A phenylalanine on one helix of the bacterial endoribonuclease YbeY is the landmark of this site, with a tyrosine nearby and a second helix bearing charged side chains. The binder is a nanobody, numbered sequentially along its chain. All structures and effects described here come from calculation, not from experiment.

Target: MSLSITKRTKKPLPRLSFESMKNKVLGKKYNLSLVFSGDTLMKRLNKKYRKKDYAPNVLSFPIDKEEGEIFISTSVAERESKKFAMSYKSFIGYLFIHGMLHLKGHRHGSKMNRMERELLKSFRLS

Starting nanobody: QVQLVETGGGLVQPGGSLRLSCTASGFNFNYGIMTWYRQAPGKQRELVAVINSYFDKINYTDSVRGRFTISRDNTKNMVYLQMNSLKPEDTAVYYCNVYGSDSWGQGTQVTVSS

Predicted complex (target, then binder):
Amino acid sequence: MSLSITKRTKKPLPRLSFESMKNKVLGKKYNLSLVFSGDTLMKRLNKKYRKKDYAPNVLSFPIDKEEGEIFISTSVAERESKKFAMSYKSFIGYLFIHGMLHLKGHRHGSKMNRMERELLKSFRLS
Amino acid sequence: QVQLVETGGGLVQPGGSLRLSCTASGFNFNYGIMTWYRQAPGKQRELVAVINSYFDKINYTDSVRGRFTISRDNTKNMVYLQMNSLKPEDTAVYYCNVYGSDSWGQGTQVTVSS
Repeated sequence: MSLSITKRTKKPLPRLSFESMKNKVLGKKYNLSLVFSGDTLMKRLNKKYRKKDYAPNVLSFPIDKEEGEIFISTSVAERESKKFAMSYKSFIGYLFIHGMLHLKGHRHGSKMNRMERELLKSFRLS
Repeated sequence: QVQLVETGGGLVQPGGSLRLSCTASGFNFNYGIMTWYRQAPGKQRELVAVINSYFDKINYTDSVRGRFTISRDNTKNMVYLQMNSLKPEDTAVYYCNVYGSDSWGQGTQVTVSS
């Protein structure tokens, strides 16, 4: 199985085609672990691995050329989706795409933002 | 590198209007999530207005809804904040930014005083 999903939070997950999205962005051979968590784990990971003392909405960890891990905070995502005029479902989809593009080596910038826009459209999230 | 420049602030009487402008180098405002924040003395920086280019959506904080209008000009790579019916409580330094960026400009001072 090339996508593993772990839920470490009680908030319901949106109905998204996570495997189809992963295969589109990373390819079928890439092994991805996707973890949904709350603020406490996200803050701990961010402090340990990035030396930053806040709970981010998404973290991406490349493990190997075709293996990686993404953590998404459901609680941060819920709060931020409201601020940025997005449904919870669409924002989770955005964060997942964002995290996968980082695993591919893309950096924040206009090229990455354009790819995010096109992927969101192709999965009918925008 | 994203570099942001805010202009258009000034001193205005209550009920007056100002138009703030934001330019960026190293970023294309056609993509991403564009924001305006403000910070009054002794207070935390607060979100004022948003253009979400991924979903073609706009949002405002409640205290400015109906009075402020965020917009952009894709050909000039600029973002604007039209501020009408200004009140003394709108007095602050105003900052534009792009979601995900840690870079901040110097901001532009808006002072609403009789």

That phenylalanine, target Phe84, is surrounded by nanobody Ile33, Val50 and Tyr99. CDR1 lies along target Asn113, Arg114 and Arg117, while Tyr54 of CDR2 reaches between target Tyr94 and Leu120. The starting design is the first reference, and a mutant that outranks the reference replaces it.

With F55I/Y99N, computed binding goes down. In CDR2, Ile55 keeps target Met86 and Ser126 but gives up Ser90, Leu120 and Leu125. In CDR3, Asn99 trades the tyrosine's packing on target Phe84 and Tyr94, and its hydrogen bonds to Asn57 and Glu80, for a bond to Asn113. Either loss could be responsible.

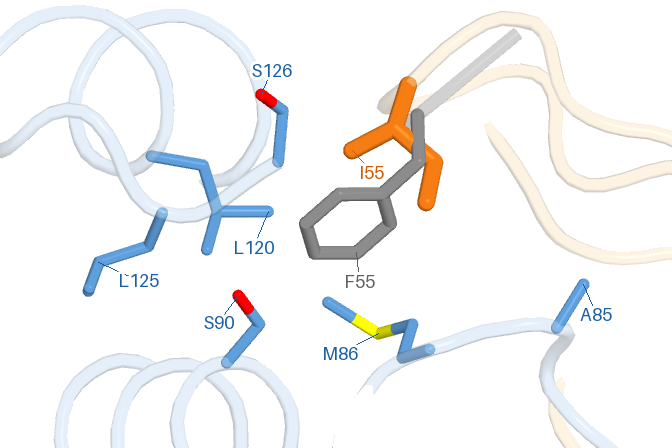
F55I near target Met86, Leu120 and Ser126, with the old side chain gray, the new one orange and target residues blue. Throughout, dashed lines are the polar contacts of just the one model drawn; the description keeps to bonds found in a majority of the models.

Y31R/Y99L ranks lower. Leu99 still packs against target Phe84 and Tyr94 and adds Phe91, though the hydroxyl's bonds are gone. In CDR1, Tyr31 lay along target Asn113, Arg114 and Arg117, whereas Arg31 brings a positive charge close to Arg114. That repulsion may outweigh a new salt bridge from nanobody Asp102 to target Arg50.

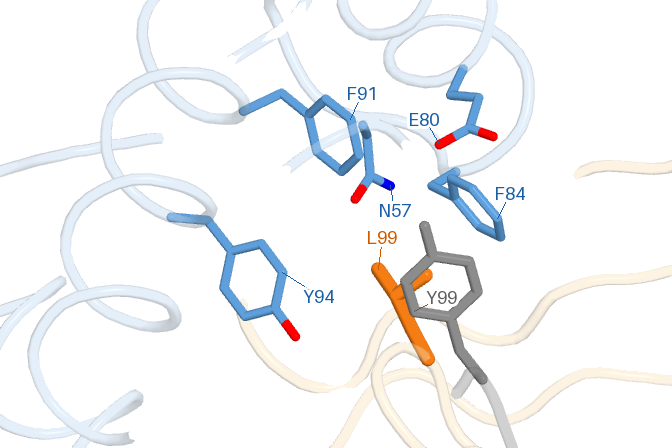
Y99L with target Asn57, Glu80, Phe84, Phe91 and Tyr94.

N30W/Y99L leaves computed binding about where it was. Trp30 finds no lasting partner, and the backbone hydrogen bond from this position to target Arg117 disappears. Leu99 again sits among the target's aromatic rings. Since leucine is tolerated here, Arg31 becomes the likelier culprit in the previous mutant.

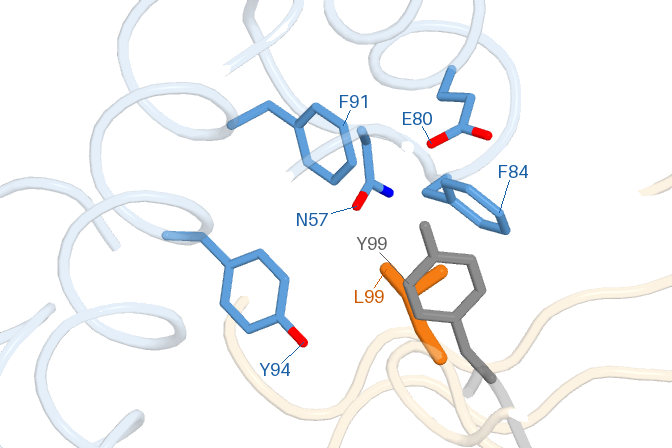
Y99L beside target Phe84, Phe91 and Tyr94.

N52S/Y54N/Y99N is strongly disfavored by the calculation, which cannot place the nanobody reliably. Asn52 had bonded to the backbone of target Phe84, Tyr54 to Asn113 and Glu116, and both tyrosines had packed on Tyr94. Shrinking all three together probably removes too much of the interface.

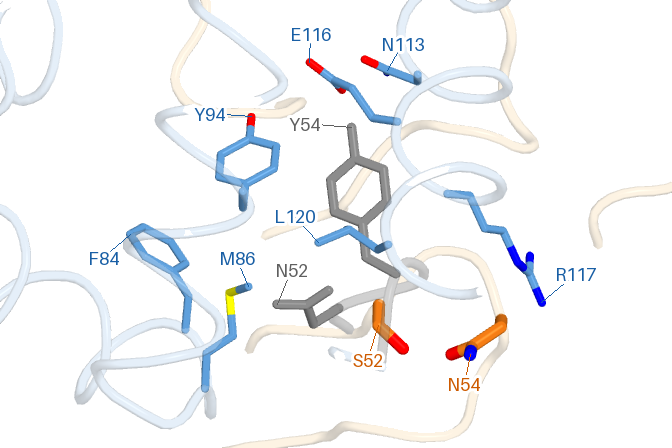
Y54N and N52S laid onto the earlier pose, with target Phe84, Met86, Tyr94 and Glu116.

F55G/S101V is much less likely to bind, by the model, and its placement is also uncertain. Glycine offers no side chain to target Met86 and Leu120, which Phe55 covered, and may loosen CDR2. Ser101 of CDR3 only grazed target His108, but the valine's share cannot be separated.

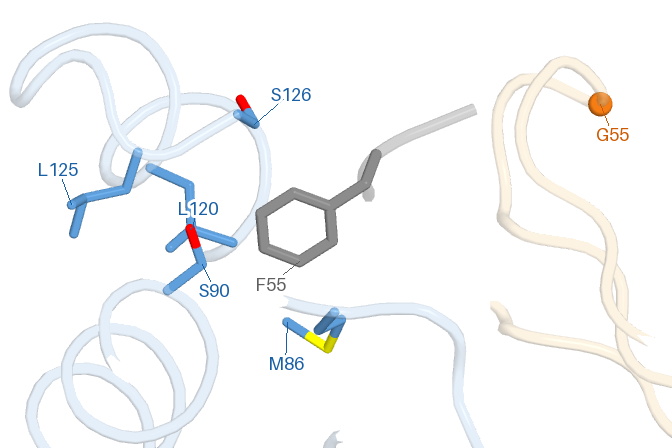
F55G laid onto the earlier pose, with target Met86, Leu120 and Leu125.

F27P/Y54R/D56G is expected to reduce affinity. The nanobody shifts, Pro27 lets go of target Gly109 and Asn113, and Gly56 loses a marginal contact with Arg117. Arg54 merely brushes the target where tyrosine both packed and hydrogen-bonded, perhaps because a flexible cation is poorly suited to a place beside target Arg117.

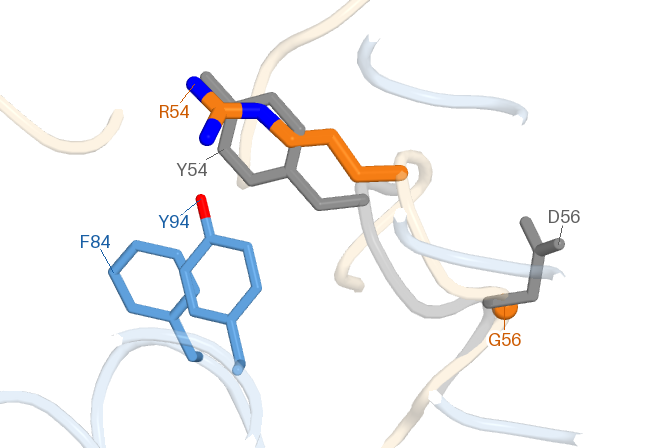
Y54R and D56G near target Phe84 and Tyr94, with the old binder laid onto the new pose.

Computed binding drops with S53I/Y54F. Ile53, like the serine, hardly reaches target Arg117. Phe54 preserves the ring's packing on target Tyr94, Glu116, Arg117 and Leu120 but cannot hydrogen-bond to Asn113 or Glu116. This suggests that the hydroxyl matters, although the isoleucine may contribute.

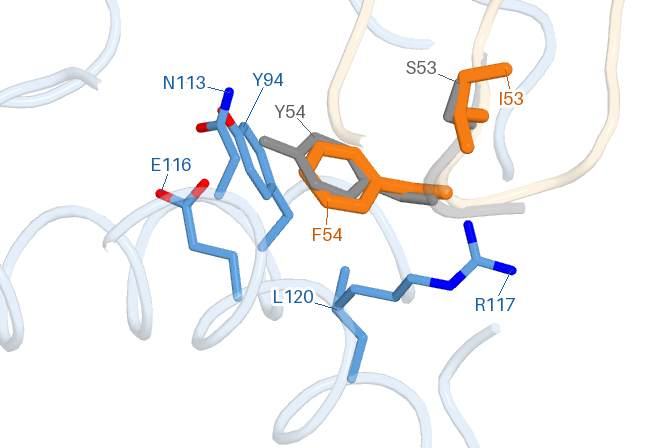
Y54F and S53I with target Tyr94, Asn113, Glu116 and Leu120.

G26S/F55V ranks far higher and becomes the reference. Ser26 in CDR1 makes a glancing contact with target Ser110, and Val55 retains only Met86 and Ser126 from the phenylalanine's patch. These contacts do not explain so large a gain. Ile55 had the same partners, however, which casts suspicion on Asn99 in the first mutant.

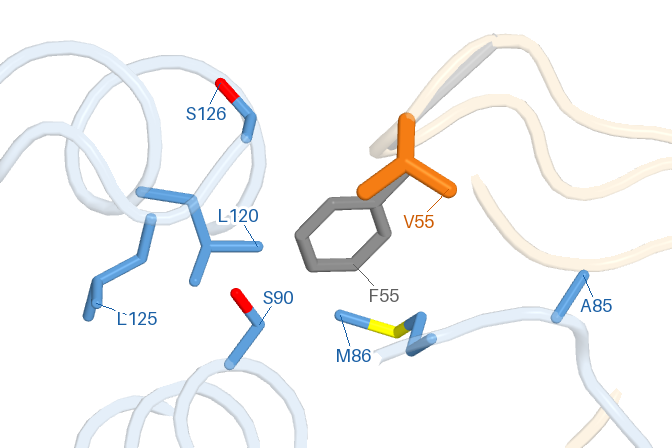
F55V with target Met86, Leu120, Leu125 and Ser126.

For F27V/D56N, the ranking is essentially unchanged, and neither substitution is kept. Val27 leaves target Asn113 and just brushes Ser110, while Asn56 stays as remote from Arg117 as the aspartate. The ring at position 27 appears dispensable in this setting.

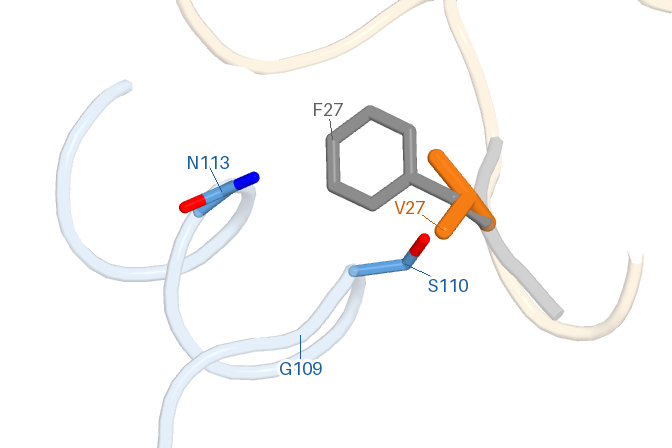
F27V beside target Gly109, Ser110 and Asn113.

N30S/Y99F is neither favored nor disfavored by the calculation. Ser30 drops the backbone bond to target Arg117. Phe99 maintains the packing on target Glu80, Phe84, Phe91 and Tyr94 without the hydrogen bonds to Asn57 and Glu80. As with leucine, nonpolar contact seems to do most of the work here.

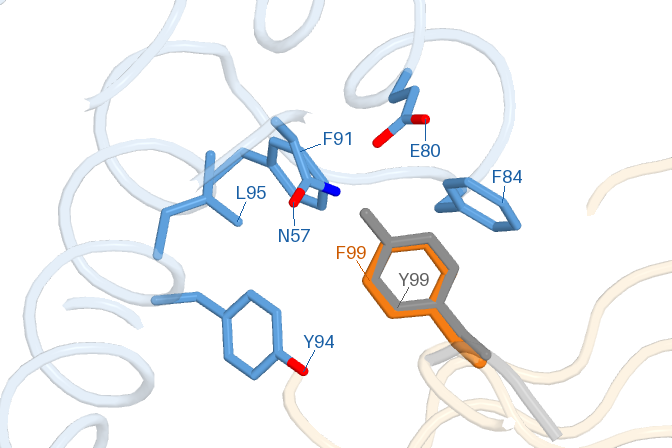
Y99F with target Asn57, Glu80, Phe84, Phe91 and Tyr94.

Computed binding falls sharply with V50M/Y54L. Met50 in CDR2 stays on target Phe84 and extends to Ala85. Leu54 loses target Leu120 and the hydrogen bonds to Asn113 and Glu116, and nanobody Asn52 comes off target Met86. The leucine is the more obvious suspect, having neither the tyrosine's reach nor its polar tip.

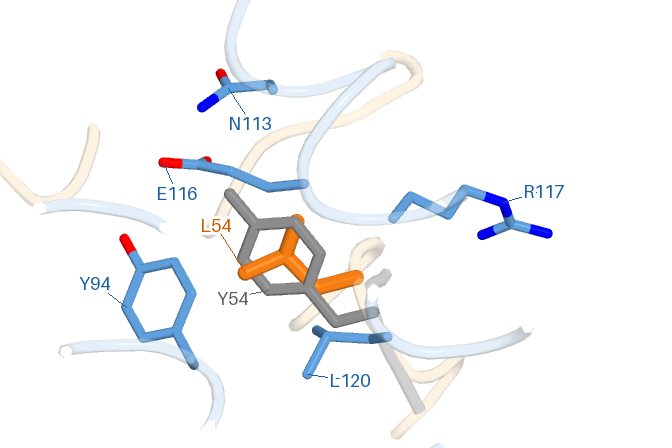
Y54L with target Tyr94, Asn113, Glu116, Arg117 and Leu120.

F27W/G32L ranks far lower, with no dependable model of the complex. In the reference, Phe27 rests on target Asn113 and Gly32 lies just within reach of it. Enlarging both may crowd CDR1 against the helix or distort the loop.

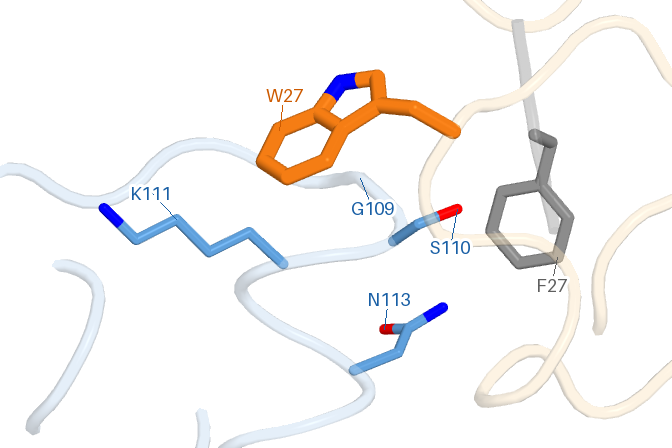
F27W laid onto the earlier pose, with target Gly109, Ser110 and Asn113.

N30S/S53N/D56N is expected to enhance affinity, and all three substitutions are carried forward. Ser30 and Asn53 only skim target Arg117, the backbone bond from position 30 is lost, and Asn56 makes no persistent contact. The interface offers no explanation. N30S and D56N each appeared in a neutral mutant, so Asn53 or the combination may be responsible.

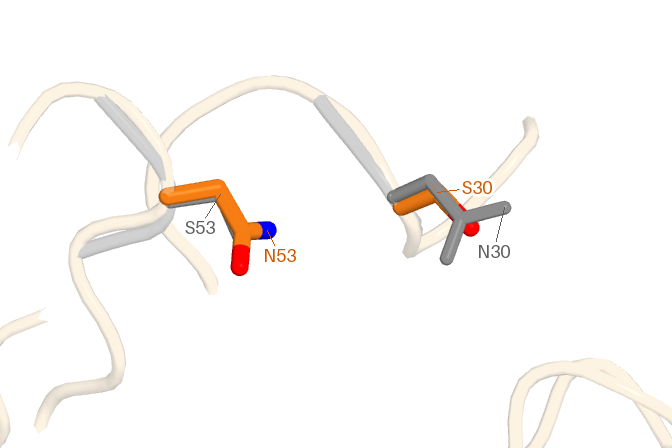
N30S and S53N, with no target residue close enough to be drawn.

I58V/G100R is favored by the calculation and takes over as the reference. Nanobody Val58 only grazes target Ala85. In CDR3, where glycine scarcely met target His108, Arg100 hydrogen-bonds to Asn57, Tyr94 and His108, the last through a backbone contact, and packs on His98 and His108. Its length and polar head plausibly exploit unused surface. Nanobody Ser30 also recovers the backbone bond to target Arg117.

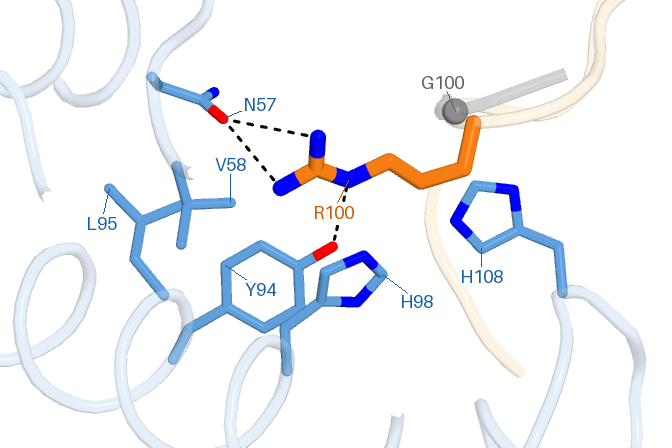
G100R with target Asn57, Tyr94, His98 and His108.

The reversion S30N/N53S/R100G sends computed binding steeply down. Positions 30 and 53 meet target Arg117 as before, but Gly100 forfeits the arginine's whole network. That supports Arg100 as the main source of the preceding gain, though the other reversions may add to the fall.

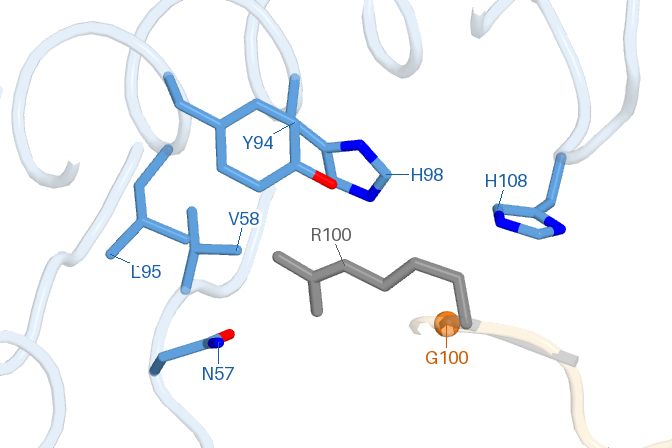
R100G with target Asn57, Tyr94, His98 and His108.

By the model, G32L/N59W is much less likely to bind. Asn59 in CDR2 hydrogen-bonded to the backbone of target Lys82 and Lys83, whereas Trp59 simply leans on Lys83. Leu32 gains nothing, and nanobody Phe27 loses target Gly109 and Ser110. Both mutants carrying Leu32 fare badly, hinting that CDR1 has little room there.

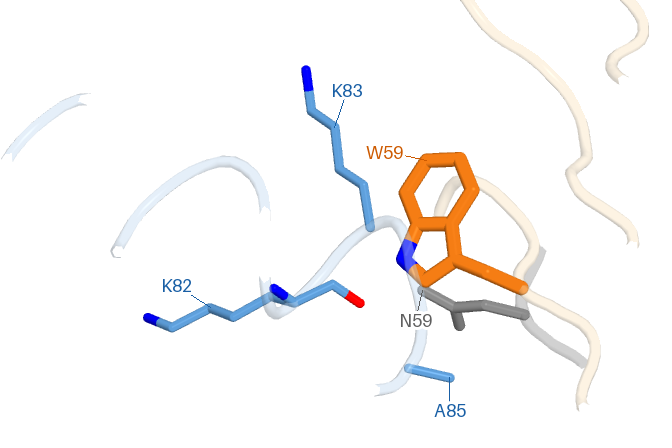
N59W beside target Lys82, Lys83 and Ala85.

Y54N/V58W is expected to reduce affinity greatly. Trp58, for all its bulk, remains at the fringe of target Ala85. Asn54 holds only target Leu120 and, although polar, is apparently too short to reproduce the bonds to Asn113 and Glu116. Nanobody Arg100 also exchanges its bond to target Tyr94 for one to His98.

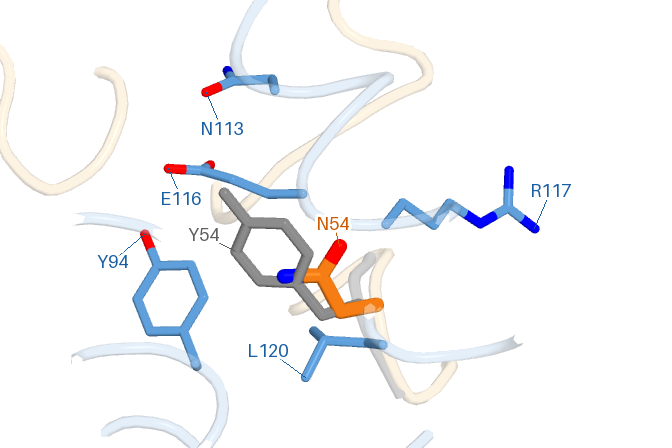
Y54N with target Tyr94, Asn113, Glu116, Arg117 and Leu120.

F27Y/Y54I/Y99W ranks lower. Tyr27 gains a hydrogen bond to target Asn113 but leaves Ser110, and Trp99 packs on target Phe84, Phe91 and Tyr94 without the tyrosine's bonds. Ile54 retains only target Tyr94 and Leu120. The effects cannot be separated, but the result fits the other replacements of Tyr54.

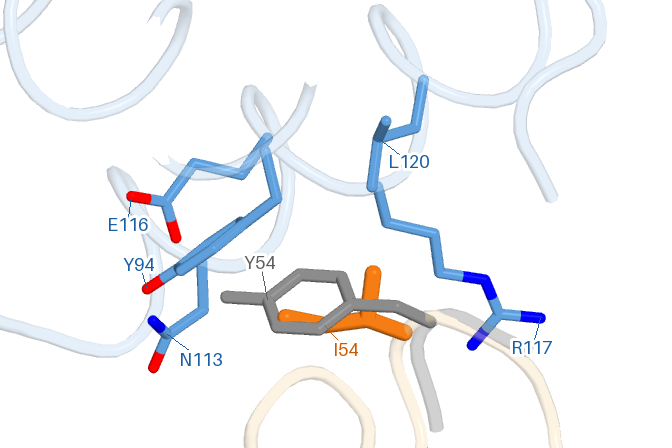
Y54I with target Tyr94, Asn113, Glu116, Arg117 and Leu120.

The best design is therefore G26S/N30S/S53N/F55V/D56N/I58V/G100R, which ranks far above the start and has a confidently predicted interface.

Final nanobody: QVQLVETGGGLVQPGGSLRLSCTASSFNFSYGIMTWYRQAPGKQRELVAVINNYVNKVNYTDSVRGRFTISRDNTKNMVYLQMNSLKPEDTAVYYCNVYRSDSWGQGTQVTVSS

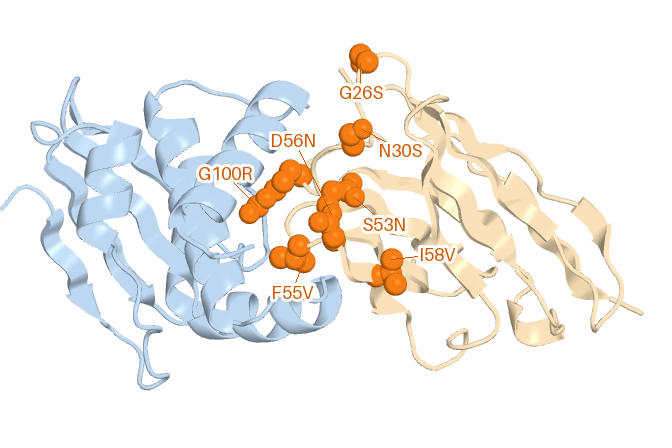
The final complex, with the target pale blue, the nanobody pale orange and side chains that differ from the start as orange spheres.

The predictions favor a binder that surrounds target Phe84 and Tyr94 with nonpolar surface and adds well-placed hydrogen bonds. Nanobody position 54 appears to need tyrosine, with its ring between target Tyr94 and Leu120 and its hydroxyl bonding to Asn113 and Glu116. Every mutant replacing it ranks lower, although each carries other substitutions too. Position 99 accepts tyrosine, phenylalanine or leucine, while both mutants with asparagine there fare poorly. At position 100, the calculation prefers arginine to glycine, reaching toward target Asn57, Tyr94, His98 and His108.

Around this core, the favored design keeps nanobody Ile33 and Val50 on target Phe84, Asn52 and Asn59 bonded to the target backbone, and Tyr31 along the charged helix. A compact valine suffices at position 55. The changes to avoid, on this computed evidence, are a positive charge at position 31 beside target Arg114, bulk at 32 or 59, and glycine at 55.